Swaps in a minibinder against a HEPN domain-containing protein

The target is a HEPN domain-containing protein from Cyanobacteriota.

Target sequence: MNRSKDWFHQAAADLAQAQLSAEAGHHEWACFACHQAVEKALKAIHLQQGQQSWGHGLGRSFRELPPAVAADLANAVCDLEDRLRVLDALYIPTRYPDSLPEGAPTDHFGRLQSSDALSHARALLDAIRLALADA

Starting binder sequence: GPTEEERIHAAAFYGMLAFDYDYDRELAEEYYELARNSDGEDYEEYAENYRQARSDARAYEDHMNYIYEHFLQ

Predicted structure:
């Protein structure tokens, strides 16, 4: 039995954390958590399809889904691939190398960025939740 | 210094980073082994994936260190 439901549960927890971080004014943390939520939700649907997903690219993970599944998701979410591109830009492991610049990450992200990221992540998780339930 | 609320949020965020760090460390180990057992174009692909996963793990480690030093110690 695959662990698809457990991964989606973790995705929902990451999205809840994203909302809390945004409310606390930690917009960069909220944005990253939105990326993580969608990554885990995509992993859940891959596992339901008997697949494993690798790496952190959301667009790549989506395009690796079976074509019928990908099409159903793309029909359920307006501008799905563009939303994934936005969220992919929020995955920034190289932004925090040992050479992190003087400005704190909070200087680069604001309420507009976290609000947009939350909107995209909610749309993706809603669609994936329904797709998982229909299978 | 950070408030109690900031420490609580930083600790949760640190935990998320640690999950990703562990994932990339394991991924790098897998690609290292794949590269070692391959040649030609497969070797080049696996070696590049190894280097990318290692770089990502280092970035997560640096991020975790930043959070620890400024919010958790």
């Amino acid at each position: 039995m695959n662990r698809s439901k457990d991964w989606f549960h973790q995705a929902a927890a990451d999205l809840a954390q994203a909302q809390l971080s945004a409310e606390a004014g930690h917009h960069e943390w909220a944005c990253f958590a939105c990326h993580q939520a969608v990554e885990k939700a995509l992993k859940a649907i891959h596992l339901q399809q008997g697949q494993q997903s690798w790496g952190h690219g959301l667009g790549r993970s989506f395009r690796e889904l079976p074509p019928a599944v990908a099409a159903d998701l793309a029909n359920a979410v307006c501008d799905l691939e563009d939303r994934l591109r936005v969220l992919d830009a929020l995955y920034i492991p190289t932004r925090y190398p040992d050479s992190l610049p003087e400005g704190a990450p909070t200087d680069h992200f604001g309420r507009l960025q976290s609000s947009d990221a939350l909107s995209h992540a909610r749309a993706l998780l809603d669609a994936i939740r329904l797709a998982l339930a229909d299978a | 210094g950070p408030t109690e609320e900031e420490r609580i949020h930083a600790a949760a965020f640190y935990g998320m980073l640690a999950f990703d760090y562990d994932y990339d460390r394991e991924l790098a180990e897998e690609y290292y082994e794949l590269a070692r057992n391959s040649d030609g174009e497969d070797y080049e692909e696996y070696a590049e994936n190894y280097r990318q996963a290692r770089s990502d793990a280092r970035a997560y480690e640096d991020h975790m260190n930043y959070i620890y030093e400024h919010f958790l110690q």

All structures and binding outcomes here are computed predictions, not laboratory measurements.

With the starting binder as the reference, what does Asp62Met in its second helix do?

Prediction: The mutant comes out about level, and the reference stays. Asp62 only grazes target Tyr96, and methionine finds no lasting partner, so there seems to be little at stake here.

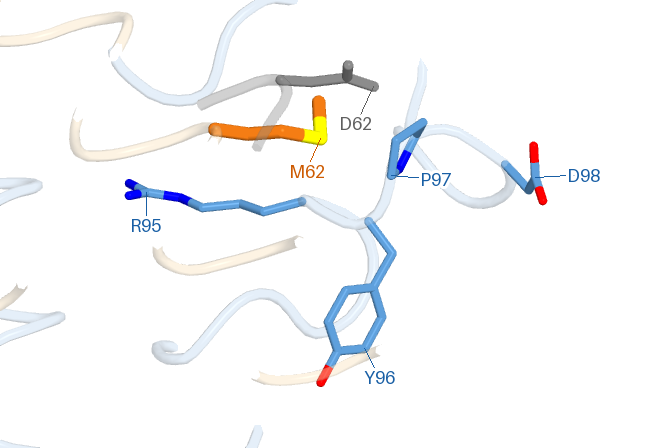
Asp62Met near target Arg95, Tyr96, Pro97 and Asp98, with the old side chain gray, the new one orange and target residues blue. In every panel, a dashed line is a polar contact in that particular model; the text counts only contacts that most of the models share.

How does Asp20Ser, in the binder's first helix, fare?

Prediction: It comes out far ahead and becomes the reference. Asp20 hydrogen-bonds to target Gln36 but holds its negative charge close to target Glu39. The small, neutral serine rests against target Trp7 instead. Binder Tyr23 also gains contact with target Arg3, and binder Asn49 and Asp56 with target Trp54. Relief of charge repulsion probably lets the binder settle into a better fit.

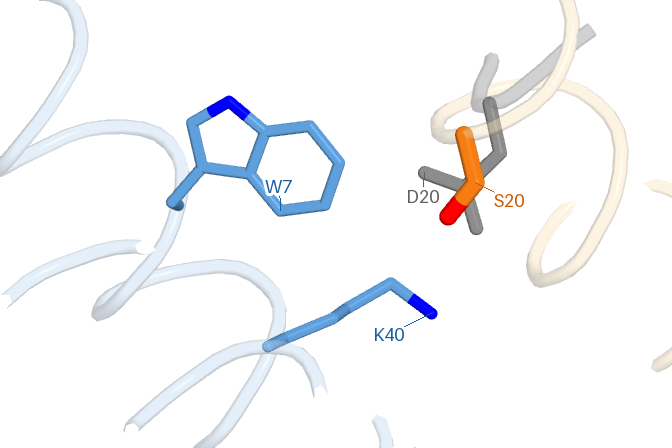
Asp20Ser with target Trp7 and Lys40, the old binder overlaid on the new pose.

What happens when Ala10Gly, Asp56Phe and Tyr60Leu are made together?

Prediction: This mutant falls far behind and is dropped. Position 10 skims target Trp29 either way. Asp56 lies against target Trp54 and hydrogen-bonds to the Gly55 backbone, whereas phenylalanine meets target His56. Tyr60 touches that histidine and hydrogen-bonds to target Glu39, whereas leucine meets target Pro93. The whole binder shifts. Lost hydrogen bonds and a helix-loosening glycine are plausible causes, but their effects cannot be separated.

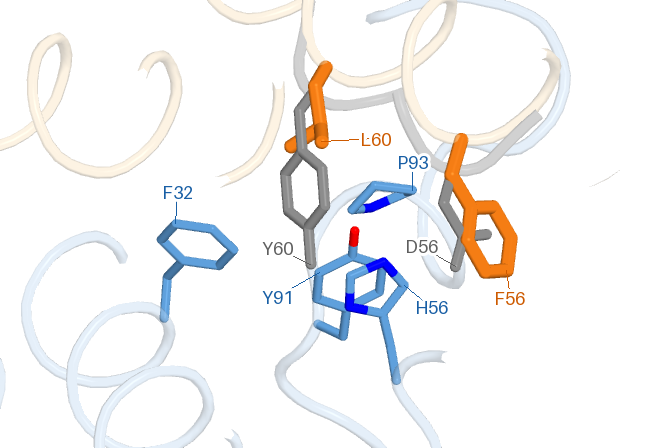
Asp56Phe and Tyr60Leu with target Phe32, His56, Tyr91 and Pro93, the old binder overlaid on the new pose.

Where does Ala59Asp, in the second helix, leave the design?

Prediction: It comes out ahead and is the new reference. Aspartate keeps alanine's contact with target His56 and its backbone hydrogen bond to target Arg95, and adds a hydrogen bond to His56. Giving that histidine a polar partner likely explains the gain.

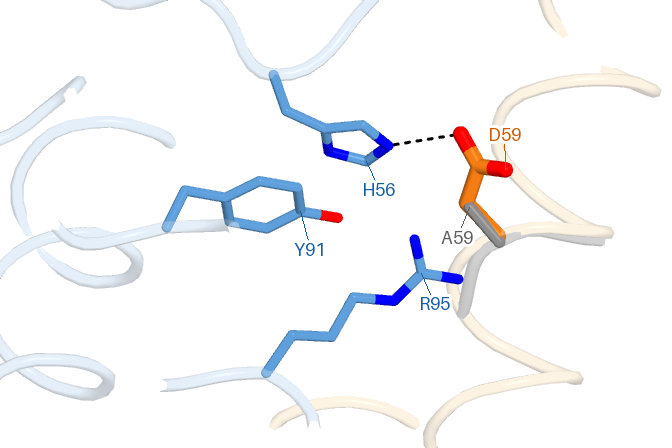
Ala59Asp beside target His56, Tyr91 and Arg95.

What is the effect of combining Asp56Leu, Asp59Trp and His63Ile?

Prediction: The combination lands behind and is not kept. Leu56 spreads over target Trp54, Gly55 and His56, and Trp59 meets target His56 and Tyr91, but the aspartates' hydrogen bonds are gone. His63 touches target Phe32 and Arg95 and bonds to the latter's backbone, while isoleucine holds no stable contact. Together, the greasier side chains appear not to repay what they displace.

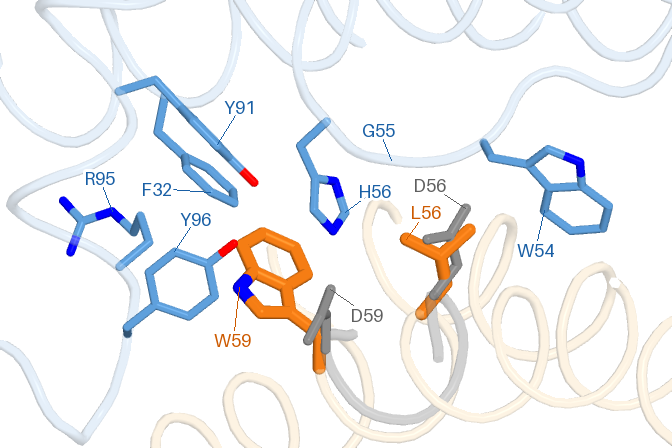
Asp59Trp and Asp56Leu among target residues including Trp54, Gly55, His56 and Tyr91.

How does the binder respond to Gln52Glu in its second helix?

Prediction: Its standing hardly changes, and the reference holds. Both similarly shaped side chains lean on target Trp54. A few contacts lapse elsewhere, including the hydrogen bond from binder Tyr23 to the target's own Gln52, without evident cost.

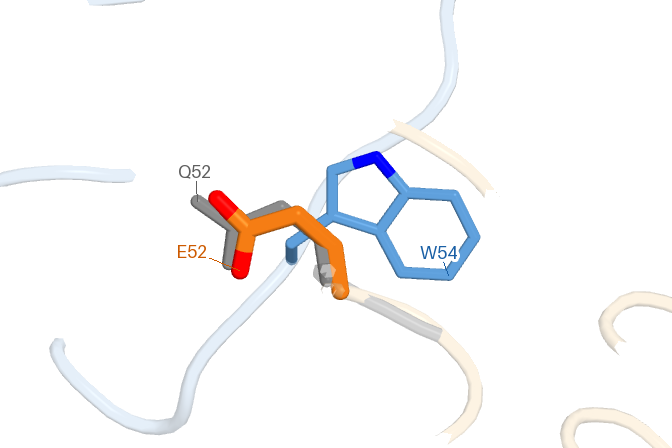
Binder Gln52Glu next to target Trp54.

What do His9Met, Leu27Gln and Phe71Tyr do as a set?

Prediction: They put the mutant ahead, and all three pass into the reference. Met9 gives up histidine's hydrogen bond to target Ser21 but still nestles among target Ser21, His26 and Trp29. Gln27 keeps leucine's contact with target Trp54 and adds a hydrogen bond to target Gln52, which binder Tyr31 now bonds to as well. Position 71 stays on target Trp29. The new polar links may help, though no swap is tested alone.

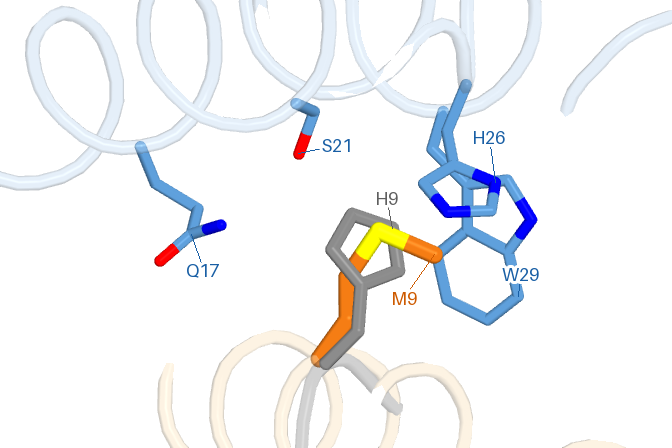
His9Met with target Gln17, Ser21, His26 and Trp29.

How does a mutant carrying Ala12His, Asp62Met and Tyr71Leu compare?

Prediction: It comes out behind and is set aside. His12 presses on target Gln17, which alanine hardly reaches, Met62 again has no regular partner, and Leu71 takes tyrosine's place against target Trp29. Binder Asp59 loses its backbone bond to target Arg95. Since Asp62Met alone is neutral in the starting binder, crowding at 12 or loss of the ring at 71 seems the likelier cause.

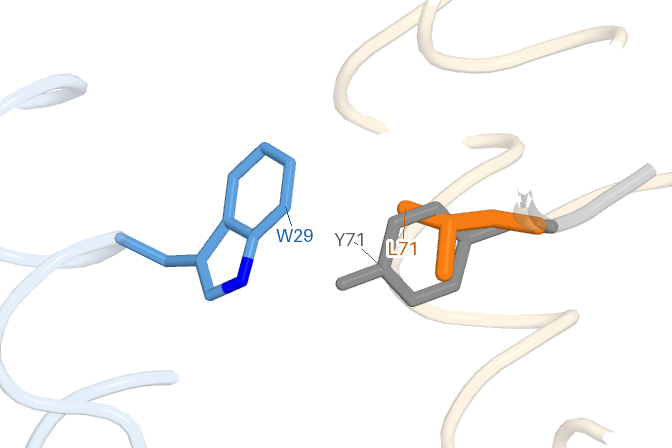
Tyr71Leu beside target Trp29.

What follows from Met16Asp in the first helix?

Prediction: The mutant drops behind, so Met16 stays. Methionine stretches across target Asp14, Gln17, Ala33 and Gln36. Aspartate gains a hydrogen bond to target Gln10 and a salt bridge to target Lys40, but abandons that packing and sits near the like charge of Asp14. These costs apparently outweigh the new bonds.

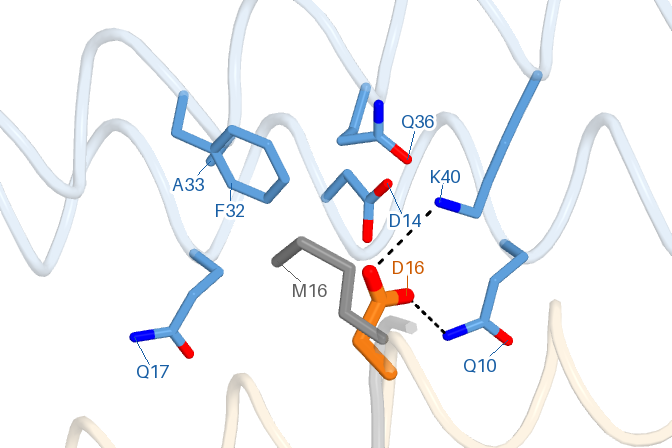
Met16Asp among target residues including Gln10, Asp14, Gln17, Gln36 and Lys40.

What about Phe13Thr, one helical turn away?

Prediction: The two designs are roughly tied, and Phe13 is retained. Its ring touches target Gln17, Trp29, Phe32 and Ala33, while threonine reaches only Trp29 and Phe32. Those aromatic contacts may be enough, or a new hydrogen bond from binder Glu5 to target His26 may compensate.

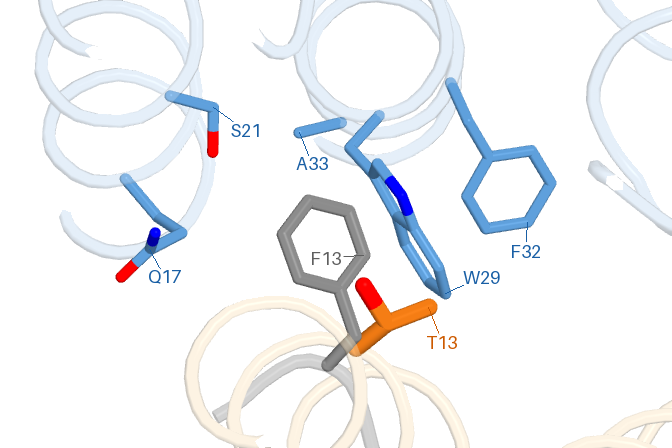
Phe13Thr with target Gln17, Ser21, Trp29, Phe32 and Ala33.

How does Gln52Asn in the binder turn out?

Prediction: It runs about even with the reference and is not adopted. The shorter amide still lies against target Trp54, suggesting that this contact does not depend on exact side-chain length.

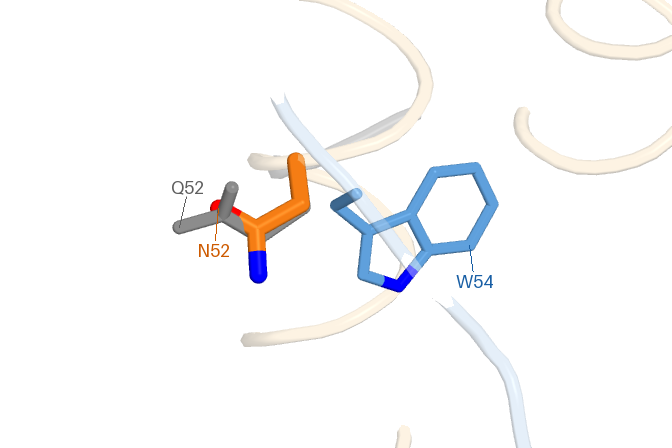
Binder Gln52Asn next to target Trp54.

What does His63Tyr do in the second helix?

Prediction: This swap leaves the mutant far behind, and His63 stays. Histidine fits against target Phe32, Arg95 and Tyr96 and hydrogen-bonds to the Arg95 backbone. Tyrosine loses that bond and the Tyr96 contact. In the first helix, binder Phe13 and Met16 both part from target Gln17, although new contacts form elsewhere. The larger ring may be disturbing how the binder seats.

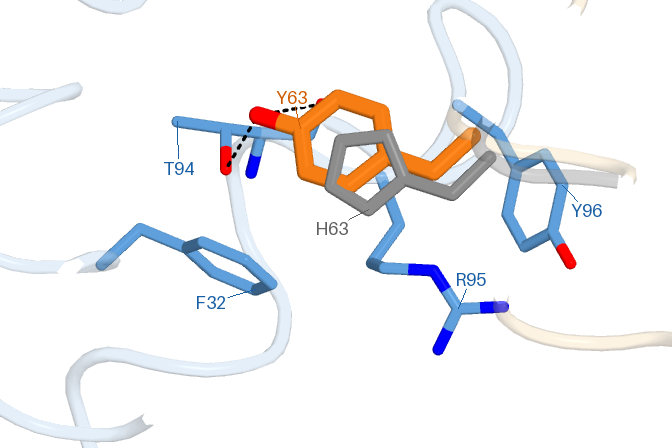
His63Tyr with target Phe32, Thr94, Arg95 and Tyr96.

Where does Tyr66His, further along that helix, stand?

Prediction: It stands about level, leaving the reference unchanged. Tyrosine lies along target Tyr96 and Pro97. Histidine keeps Tyr96 and exchanges the proline contact for a hydrogen bond to target Asp98, seemingly an even trade.

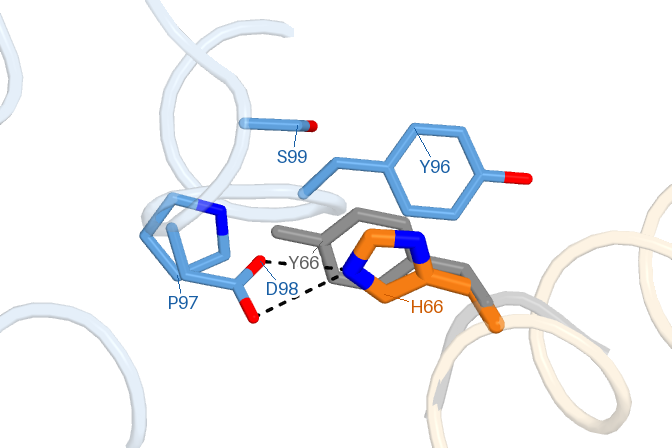
Tyr66His near target Tyr96, Pro97, Asp98 and Ser99.

What is the result of Asp56Tyr?

Prediction: The mutant is neither clearly ahead nor behind, and Asp56 remains. Tyrosine forfeits the hydrogen bond to the target Gly55 backbone but covers target Trp54, Gly55 and His56, while binder Asp59 gains a salt bridge to target Arg95. A large ring is thus tolerated, hinting that the earlier mutants with Phe56 or Leu56 suffer mainly from their other swaps.

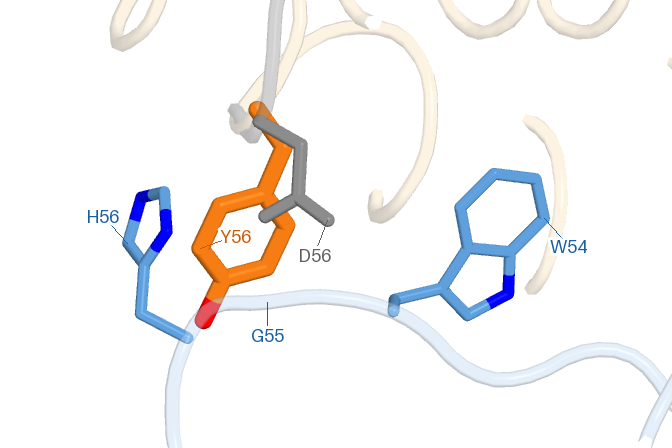
Asp56Tyr beside target Trp54, Gly55 and His56.

How do Phe13Thr, Gln27Leu and Tyr66His behave together?

Prediction: They roughly match the reference and are not carried forward. Thr13 again keeps only target Trp29 and Phe32. Leu27 stays on target Trp54 without glutamine's bond to target Gln52, and His66 now only brushes the region around target Tyr96. The contacts do not readily explain the tie, which casts doubt on Gln27 as the sole source of the earlier gain.

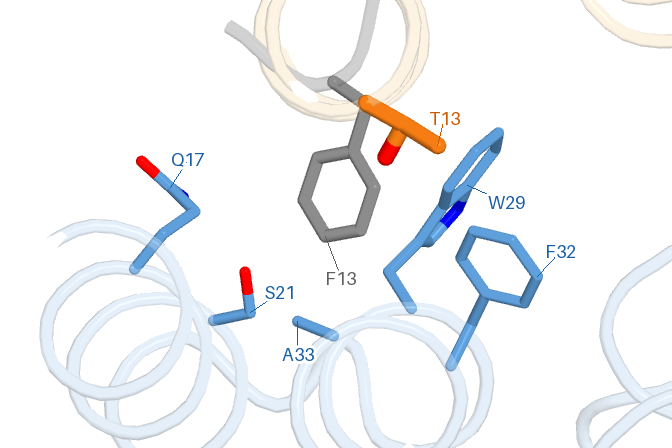
The Phe13Thr swap of this mutant, with target Gln17, Ser21, Trp29, Phe32 and Ala33.

What comes of Glu5Tyr, near the binder's N terminus?

Prediction: There is no real change, so Glu5 is kept. Glutamate only skims target Ala24 and His26, and tyrosine settles against both. Extra contact at this edge of the site appears to be worth little.

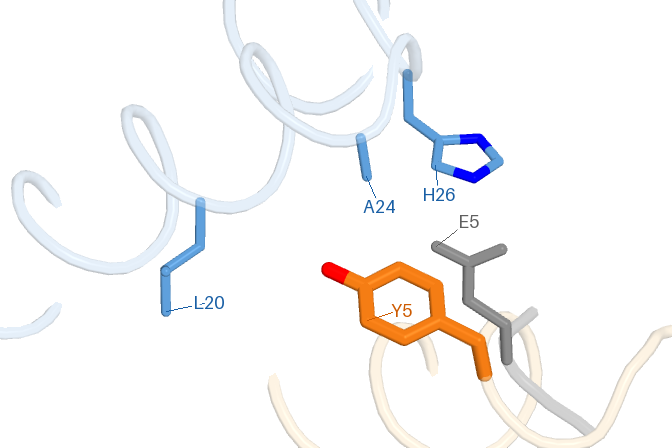
Glu5Tyr near target Leu20, Ala24 and His26.

How does His63Met fare?

Prediction: It comes out about even, and the reference holds. Methionine touches target Phe32 and Thr94, giving up histidine's contacts with target Arg95 and Tyr96, hydrogen bond included. That bond therefore looks dispensable, and tyrosine's poor showing more likely reflects its rigid bulk, where flexible methionine can adapt.

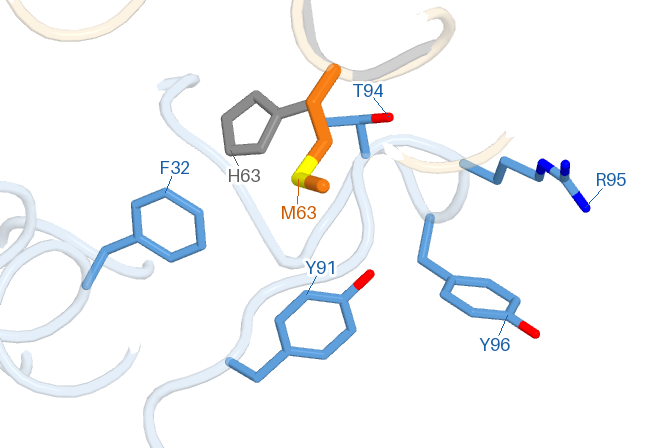
His63Met with target Phe32, Tyr91, Thr94, Arg95 and Tyr96.

What does Phe13Val do?

Prediction: The mutant is on a par with the reference, which stays. Like threonine, valine keeps target Trp29 and Phe32 and loses target Gln17 and Ala33, while binder Glu5 bonds to target His26. A small branched side chain seems sufficient here.

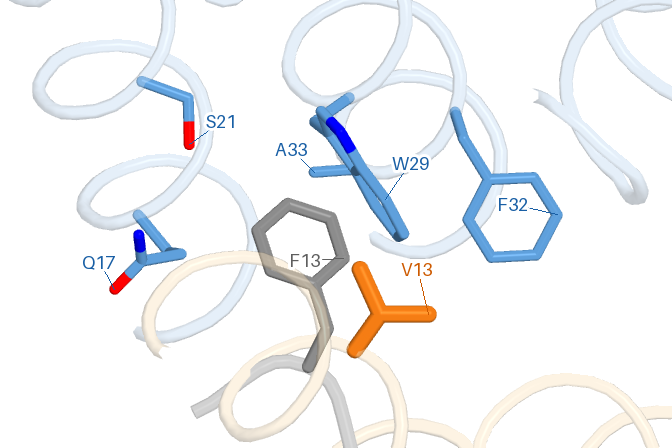
Phe13Val with target Gln17, Ser21, Trp29, Phe32 and Ala33.

The best design overall carries His9Met, Asp20Ser, Leu27Gln, Ala59Asp and Phe71Tyr. It comes out far ahead of the starting binder in the prediction, and its interface is modelled with confidence.

Final binder sequence: GPTEEERIMAAAFYGMLAFSYDYDREQAEEYYELARNSDGEDYEEYAENYRQARSDARDYEDHMNYIYEHYLQ

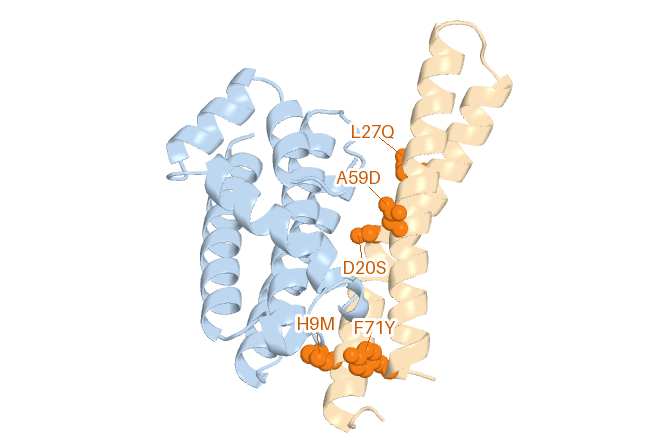
The whole final complex, with the target pale blue, the binder pale orange and side chains that differ from the start as orange spheres.

Along the binder's first helix, the predictions favor a small, neutral residue such as serine at 20 and a long, nonpolar one such as methionine at 16. Met9 and Phe13, joined by Tyr71 from the second helix, cover target Trp29, with threonine or valine serving about as well at 13. Binder Phe19 and Tyr23 lie against target Trp7, though neither is varied. Gln27 bridges target Gln52 and Trp54, but its individual value is unresolved.

Along the second helix, they favor a hydrogen-bonding partner for target His56 at 59, as aspartate provides, and histidine or methionine at 63 against target Phe32. Tyr60, which bonds to target Glu39, looks worth keeping, although it is changed only alongside other swaps. Binder positions 5, 52, 56, 62 and 66 tolerate the single swaps tried. The predictions argue against aspartate at 16 or 20, close to the target's acidic Asp14 and Glu39, against tyrosine at 63, and against exchanging several of the second helix's hydrogen-bonding side chains for greasy ones at once.